# Side-chain swaps in a nanobody against a RelE/StbE toxin

The target, a bacterial type II toxin-antitoxin mRNA interferase of the RelE/StbE family: MVLFLTKTFQKNFQKLPKNIQTKVENSLRKIHLNPYTGKKLLGELEGEFSFRLGKYRIIYFIYREKNIWIETVRHRKDVYKKK

The starting nanobody: QVQLAETGGGLVQPGGARTLSCAASESVSSLLTTGWYRQAPGKPRELVAEIFQVGVKLYGDSLKGRFTISRDNAANTVNLQMNNLAPEDTALYYCNARSGDGPDPDNYWGQGTQVTVSS

Predicted starting complex, target first:
């Protein structure tokens, strides 16, 4: 599968502290190796996955079992506030 | 249509270094991803390194930190610095780019450049 970053993710990523940015990059490698390692979300976020990184969450989806789209990286408290 | 042209391949002695360069027909800063894949005889094609618009870099697992990808916006190239080369690095190296607006981006490949590591 091929990994892609949305514009929303890119904006969120640039606001993160540098040490967290490095950890996010390592997390993206893990998601790329096994995209099903994240927790599958339910309800209004059905079809999306969440990868835990401390107090942060990386939200992504898999398109047609071929493309992994990284939607956003947010603090745990903010994930449920996303539209 | 994105056109990609690789340079920098050739014969290298073990322990040596080499830089591959990929020139793109479109601005490398506007592509979703640009990067390098390789394929050795009898093996599947594997990711070596790729760089995203925001500057995030993704490396293949087997490289042991010996390879570095960079983007030169002035030259409009994506470069792969390879250090401490070994025979297992012998492969056809392909430049790759992806673009598009939808969830299924277009995929473009160069013709490839051969890197051969032997004494």
């Amino acid at each position: 599968m091929v990994l892609f970053l949305t514009k929303t993710f890119q904006k969120n990523f640039q606001k993160l502290p540098k040490n967290i940015q490095t950890k996010v990059e390592n997390s993206l490698r893990k998601i790329h190796l096994n995209p099903y390692t994240g927790k599958k979300l339910l309800g209004e976020l059905e079809g999306e996955f969440s990868f835990r990184l401390g107090k942060y969450r990386i939200i992504y989806f898999i398109y047609r079992e071929k493309n992994i789209w990284i939607e956003t990286v947010r603090h745990r408290k903010d994930v449920y506030k996303k539209k | 249509q994105v056109q990609l042209a690789e340079t920098g391949g050739g014969l290298v002695q073990p322990g040596g270094a080499r830089t591959l360069s990929c020139a793109a027909s479109e601005s490398v800063s506007s592509l979703l991803t640009t990067g390098w894949y390789r394929q050795a005889p009898g093996k599947p094609r594997e990711l070596v390194a790729e760089i995203f618009q925001v500057g995030v870099k993704l490396y293949g697992d087997s490289l042991k930190g010996r390879f570095t990808i960079s983007r030169d916006n002035a030259a409009n190239t994506v470069n792969l610095q390879m250090n401490n080369l070994a025979p297992e690095d012998t492969a056809l190296y392909y430049c790759n780019a992806r673009s598009g607006d939808g969830p299924d981006p277009d995929n473009y490949w160069g013709q490839g450049t051969q890197v051969t590591v032997s004494s």

The site spanned helices and strands of the target. Its helical part, including Gln10, Phe13, Glu25 and Arg29, met the binder's CDR2 and nearby framework. Its strands, including Phe4, Tyr63, Lys66 and Trp69, lay mainly against CDR3. Residues are numbered sequentially along each chain, not by an antibody scheme.

Every structure and binding effect described here was computed, and none was measured. Each trial made one swap in the current lead, beginning with the starting nanobody.

## Pro105Ala

We begin in the binder's CDR3, where Pro105 rested against the target's Phe4 and Trp69. With alanine there, the design was expected to bind about as well, and the lead stayed. Alanine made no lasting contact and the binder shifted, losing the salt bridge from its Asp61 to the target's Arg29. New contacts with the target's Thr6, Lys7 and Gln10 may have compensated.

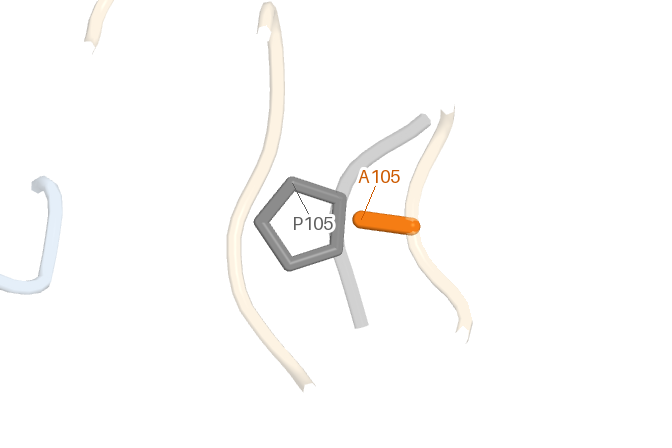
Pro105Ala, with the old binder laid onto the new pose and no target residue near enough to draw; close-ups show old side chains in gray, new ones in orange and target residues in blue. Each close-up shows one of several predicted models, with close polar atoms joined by dashes; some don't hold up in repeat predictions, and the text doesn't count them.

## Val56Ser

Over in CDR2, the binder's Val56 sat among the target's Leu5, Phe13 and Glu25. Serine was expected to make a far weaker binder, and no reliable pose emerged. A small polar group was probably a poor partner for this largely greasy pocket.

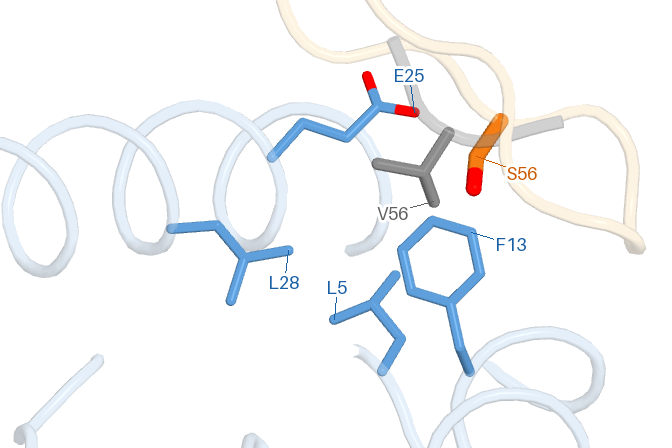
Val56Ser with the target's Leu5, Phe13, Glu25 and Leu28.

## Asp104Trp

The binder's Asp104, in CDR3, formed a salt bridge with the target's Lys66 and a hydrogen bond with Asn67. The tryptophan variant was expected to be much weaker, and its placement was uncertain. A bulky, neutral ring cannot pair charges with lysine, which likely mattered.

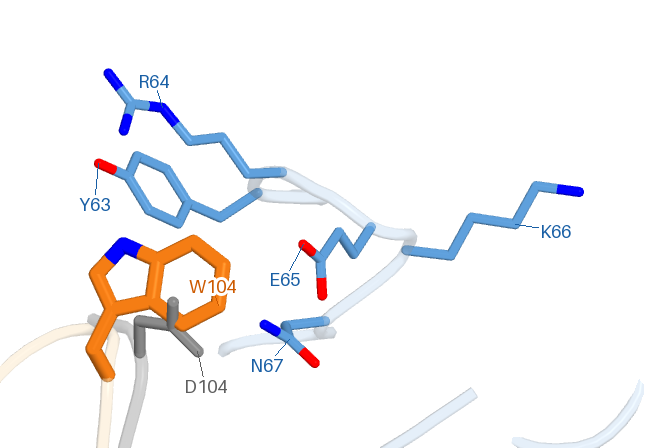
Asp104Trp with the target's Tyr63, Lys66, Asn67 and neighbors.

## Arg98Val

Also in CDR3, the binder's Arg98 lay against the target's Val2 and Phe4. Swapping in valine left predicted binding about level, so arginine stayed. Valine kept only Phe4, while CDR2 traded some contacts for others. Apparently a positive charge was not essential here.

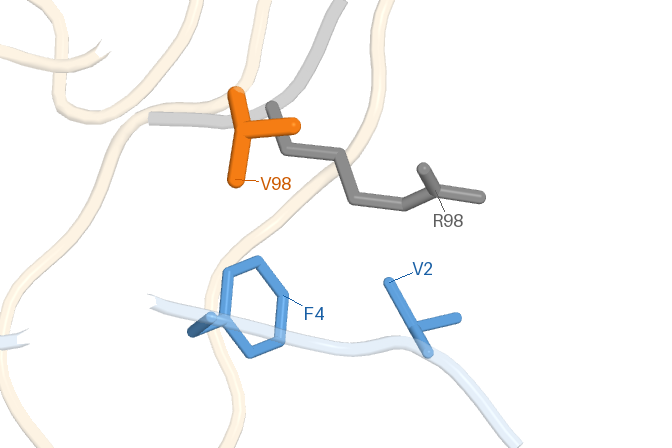
Arg98Val with the target's Val2 and Phe4.

## Gly102Ala

The binder's Gly102, in CDR3, only grazed the target's Trp69. Adding alanine's methyl group was expected to give a weaker binder. The contact remained just as faint, so it offered no explanation. Perhaps the loop needed glycine's backbone freedom.

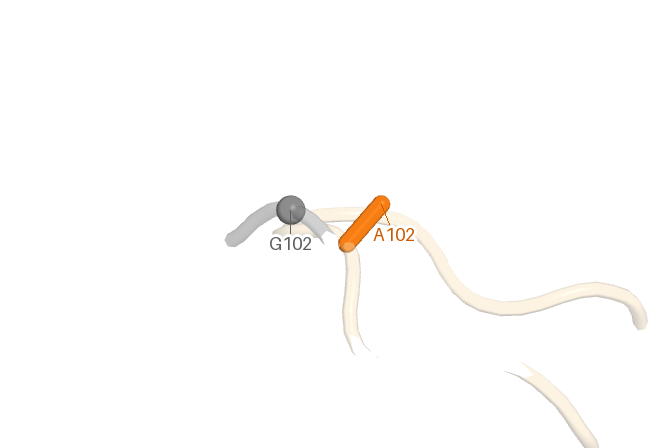
Gly102Ala, with no target residue near enough to draw.

## Pro103Arg

Next door, the binder's Pro103 touched the target's Tyr63, and its backbone hydrogen-bonded to Asn67 and Trp69. The arginine version was expected to be a weaker binder. Yet it kept those interactions and laid its side chain against the target's Phe61 and Trp69 too. Confining a flexible, charged chain may have cost more than the added contact returned.

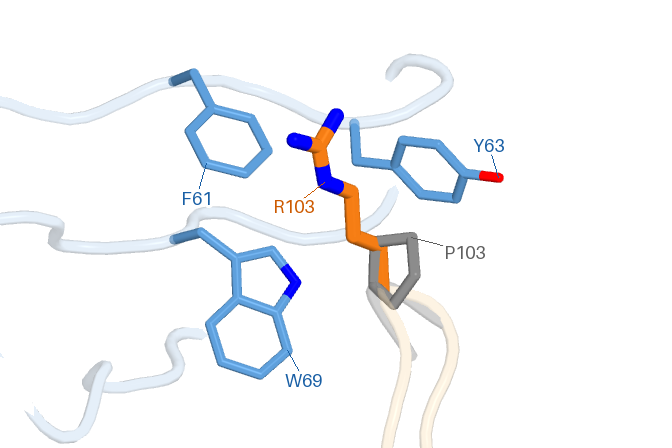
Pro103Arg with the target's Phe61, Tyr63 and Trp69.

## Pro103Val

Valine was then tried in place of the same proline, beside the target's Tyr63. Again the expectation was a weaker binder. Valine merely brushed the target's Trp69, the backbone hydrogen bonds at this position disappeared, and CDR2 lost more contacts than it gained. Branching close to the backbone may have unsettled the loop.

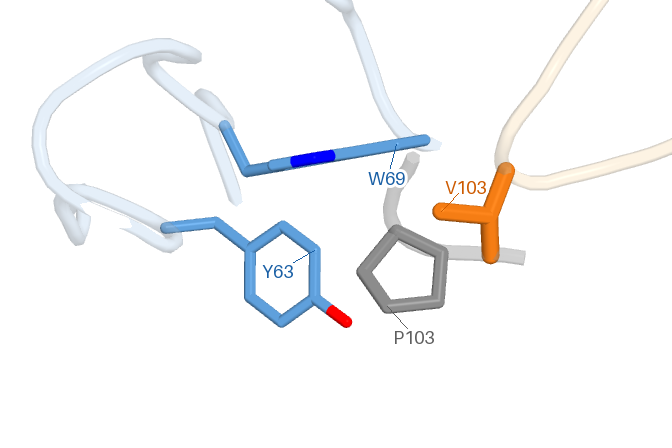
Pro103Val with the target's Tyr63 and Trp69.

## Leu58Asp

Back in CDR2, the binder's Leu58 leaned on the target's Arg29 and His32. Aspartate was expected to weaken binding sharply, and the complex could not be modelled with confidence. A nearby arginine might seem to invite an acid, but leucine's nonpolar bulk was probably worth more.

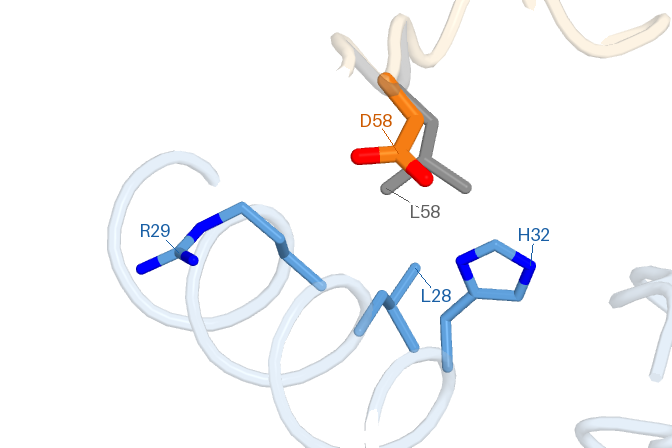
Leu58Asp, laid onto the earlier design's pose, with the target's Leu28, Arg29 and His32.

## Arg98Gln

Here glutamine replaced the binder's Arg98, the neighbor of the target's Val2 and Phe4. The result was expected to be a far weaker binder, with no dependable pose. Lost charge alone could not explain this, since valine had been tolerated. Possibly glutamine brought its polar amide too close to that nonpolar patch.

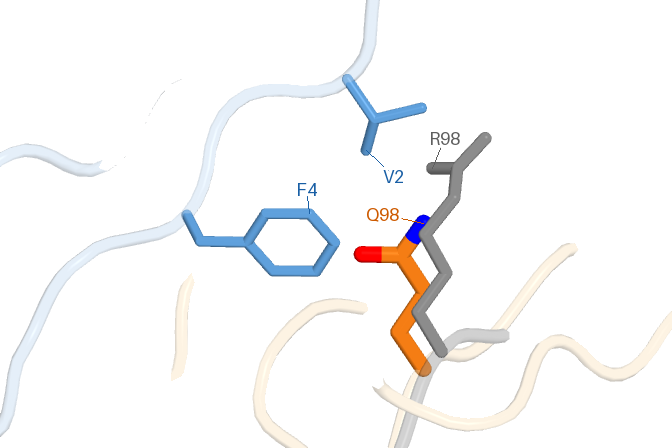
Arg98Gln with the target's Val2 and Phe4.

## Pro103Tyr

The binder's Pro103, with its Tyr63 contact and backbone bonds to the target, was now swapped for tyrosine. This design was expected to be a stronger binder and became the current lead. Tyrosine kept the backbone bonds and met the target's Phe61, Tyr63 and Trp69, while the binder's Asp104 settled against the target's Lys66. Arginine had reached the same aromatic residues, so the advantage probably came from fitting a rigid, uncharged ring among them.

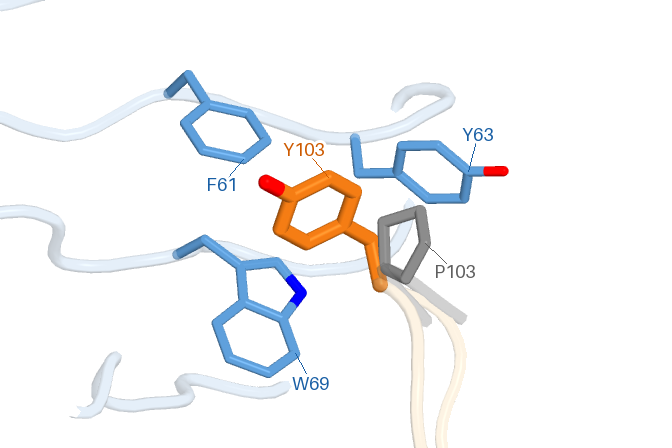
Pro103Tyr with the target's Phe61, Tyr63 and Trp69.

## Gly100Ile

In the lead's CDR3, Gly100 had no consistent contact with the target. With isoleucine, a much weaker binder was expected. The new side chain found no partner either, and the only gain was between the binder's Leu32 and the target's Phe4. The contacts did not explain the drop, though restricting the loop's backbone might.

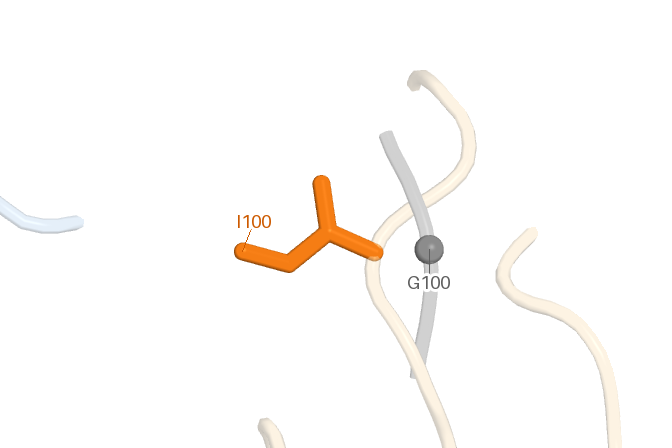
Gly100Ile, with no target residue near enough to draw.

## Tyr103Asp

The lead's Tyr103, nestled among the target's Phe61, Tyr63 and Trp69, was swapped for aspartate. Predicted binding fell steeply. At this position only the Tyr63 contact and the backbone bond to the target's Asn67 survived, and the binder's Phe52 and Arg98 both left the target's Phe4. A short, charged side chain presumably could not cover the aromatic surface.

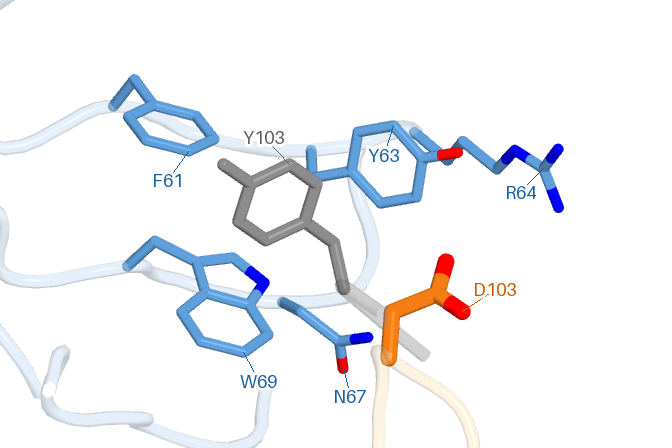
Tyr103Asp with the target's Phe61, Tyr63, Arg64, Asn67 and Trp69.

## Arg98Lys

Lysine was next to stand in for the binder's Arg98 against the target's Val2 and Phe4. It was expected to bind about equally well, and the lead was unchanged. Both contacts held, probably because lysine offers a similar hydrocarbon stem. Extra CDR2 contacts with the target's Glu25 and Leu28 brought no clear benefit.

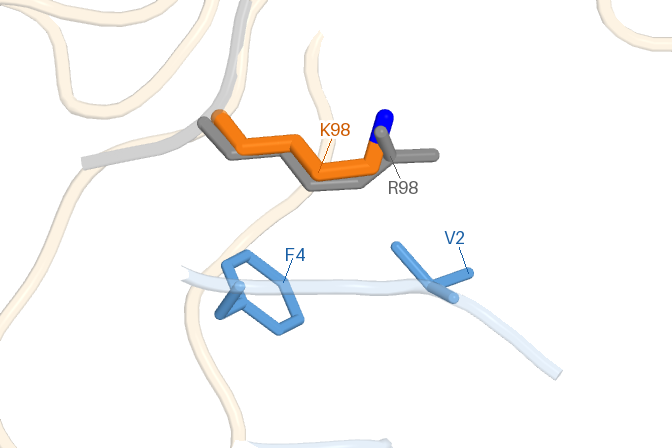
Arg98Lys with the target's Val2 and Phe4.

## Val56Ile

The binder's Val56, in the pocket formed by the target's Leu5, Phe13 and Glu25, grew by one carbon to isoleucine. Expected to be a stronger binder, this design took over as the current lead, retaining Tyr103. Isoleucine kept valine's partners and also reached the target's Phe9 and Leu28, although the binder's Leu58 let go of the target's His32. Better filling of a hydrophobic pocket would fit both this result and the serine trial.

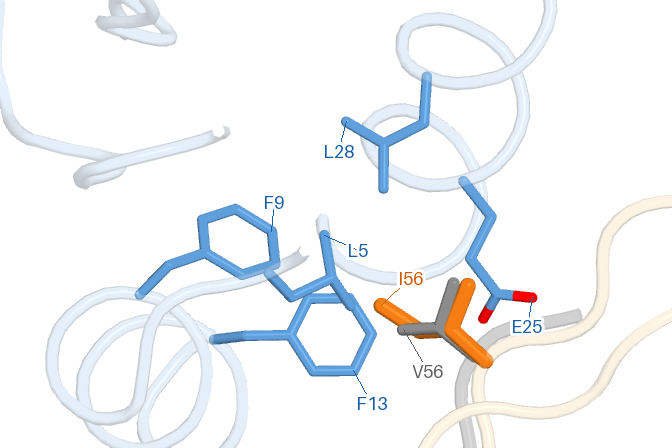
Val56Ile with the target's Leu5, Phe9, Phe13, Glu25 and Leu28.

## Arg98Lys with Ile56 in place

In the new lead, Arg98 still touched the target's Val2 and Phe4, and lysine was tried again. Once more, predicted binding hardly moved, and arginine was retained. Lysine made the same contacts, suggesting that the two were largely interchangeable here.

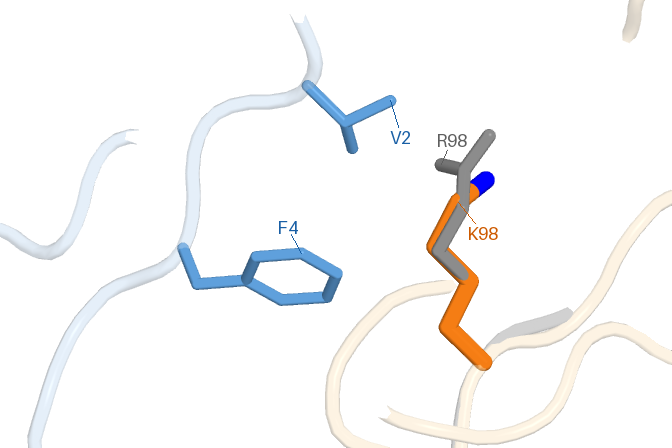
Arg98Lys with the target's Val2 and Phe4.

## Pro105Val

The binder's Pro105, still against the target's Phe4 and Trp69, was swapped for valine. This one was expected to be a weaker binder. Valine held Phe4 but not Trp69, and the binder's Tyr103 lost its backbone bonds to the target's Asn67 and Trp69. Alanine had been tolerated, albeit in an earlier lead and a shifted pose, so valine's branched shape may have disturbed the loop.

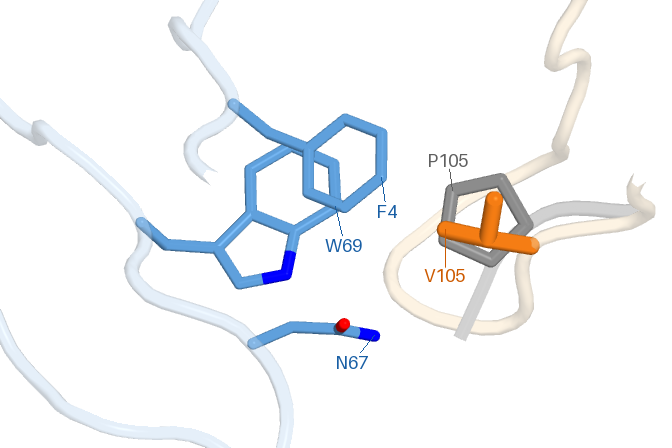
Pro105Val with the target's Phe4, Asn67 and Trp69.

## Asp104Arg

The binder's Asp104 lay against the target's Tyr63 and Lys66, keeping its salt bridge to Lys66 and hydrogen bond to Asn67. Reversing its charge with arginine was expected to yield a far weaker binder. Arginine made only a hydrogen bond to the target's Tyr63, and the neighboring binder residue Tyr103 loosened its hold. As with tryptophan, losing a compact acid opposite the lysine was the likely cause.

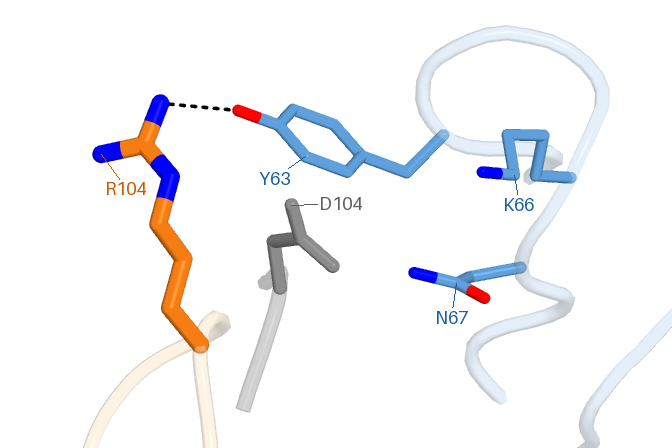
Asp104Arg with the target's Tyr63, Lys66 and Asn67.

## The final design and what the target wants

The best design carried Pro103Tyr and Val56Ile. It was expected to be a far stronger binder than the starting nanobody, and its interface was modelled with confidence.

Its sequence: QVQLAETGGGLVQPGGARTLSCAASESVSSLLTTGWYRQAPGKPRELVAEIFQVGIKLYGDSLKGRFTISRDNAANTVNLQMNNLAPEDTALYYCNARSGDGYDPDNYWGQGTQVTVSS

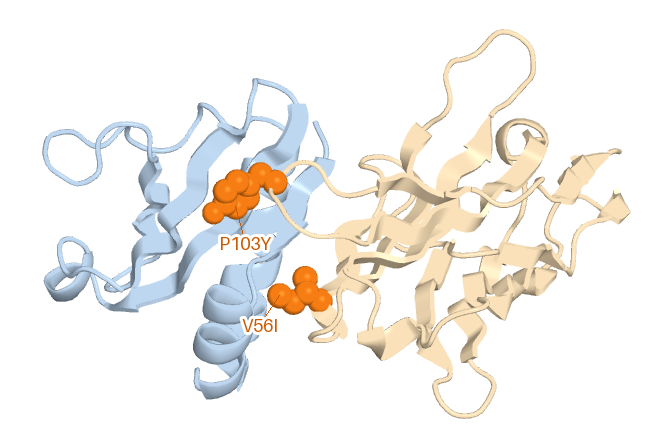
The final complex, with the target in pale blue, the binder in pale orange and the side chains changed from the start as orange spheres.

On the helical side, the predictions favored hydrophobic side chains in CDR2: isoleucine at binder position 56, filling the pocket around the target's Leu5, Phe9, Phe13 and Leu28, and leucine at 58. The binder's Phe52 and Val54 also contributed contacts but were never varied.

On the strands, they favored tyrosine at binder position 103, its ring among the target's Phe61, Tyr63 and Trp69 and its backbone bonded to Asn67 and Trp69. Beside it, they favored aspartate at 104, facing the target's Lys66. Binder position 98 accepted arginine, lysine or valine against the target's Phe4, and nothing tried at 105 beat proline.

The swaps to avoid, by these predictions, were serine at binder position 56, aspartate at 58, glutamine at 98, charged residues or valine at 103, tryptophan or arginine at 104, and valine at 105. The binder's Gly100 and Gly102 were also best left alone, even though they made little or no contact with the target.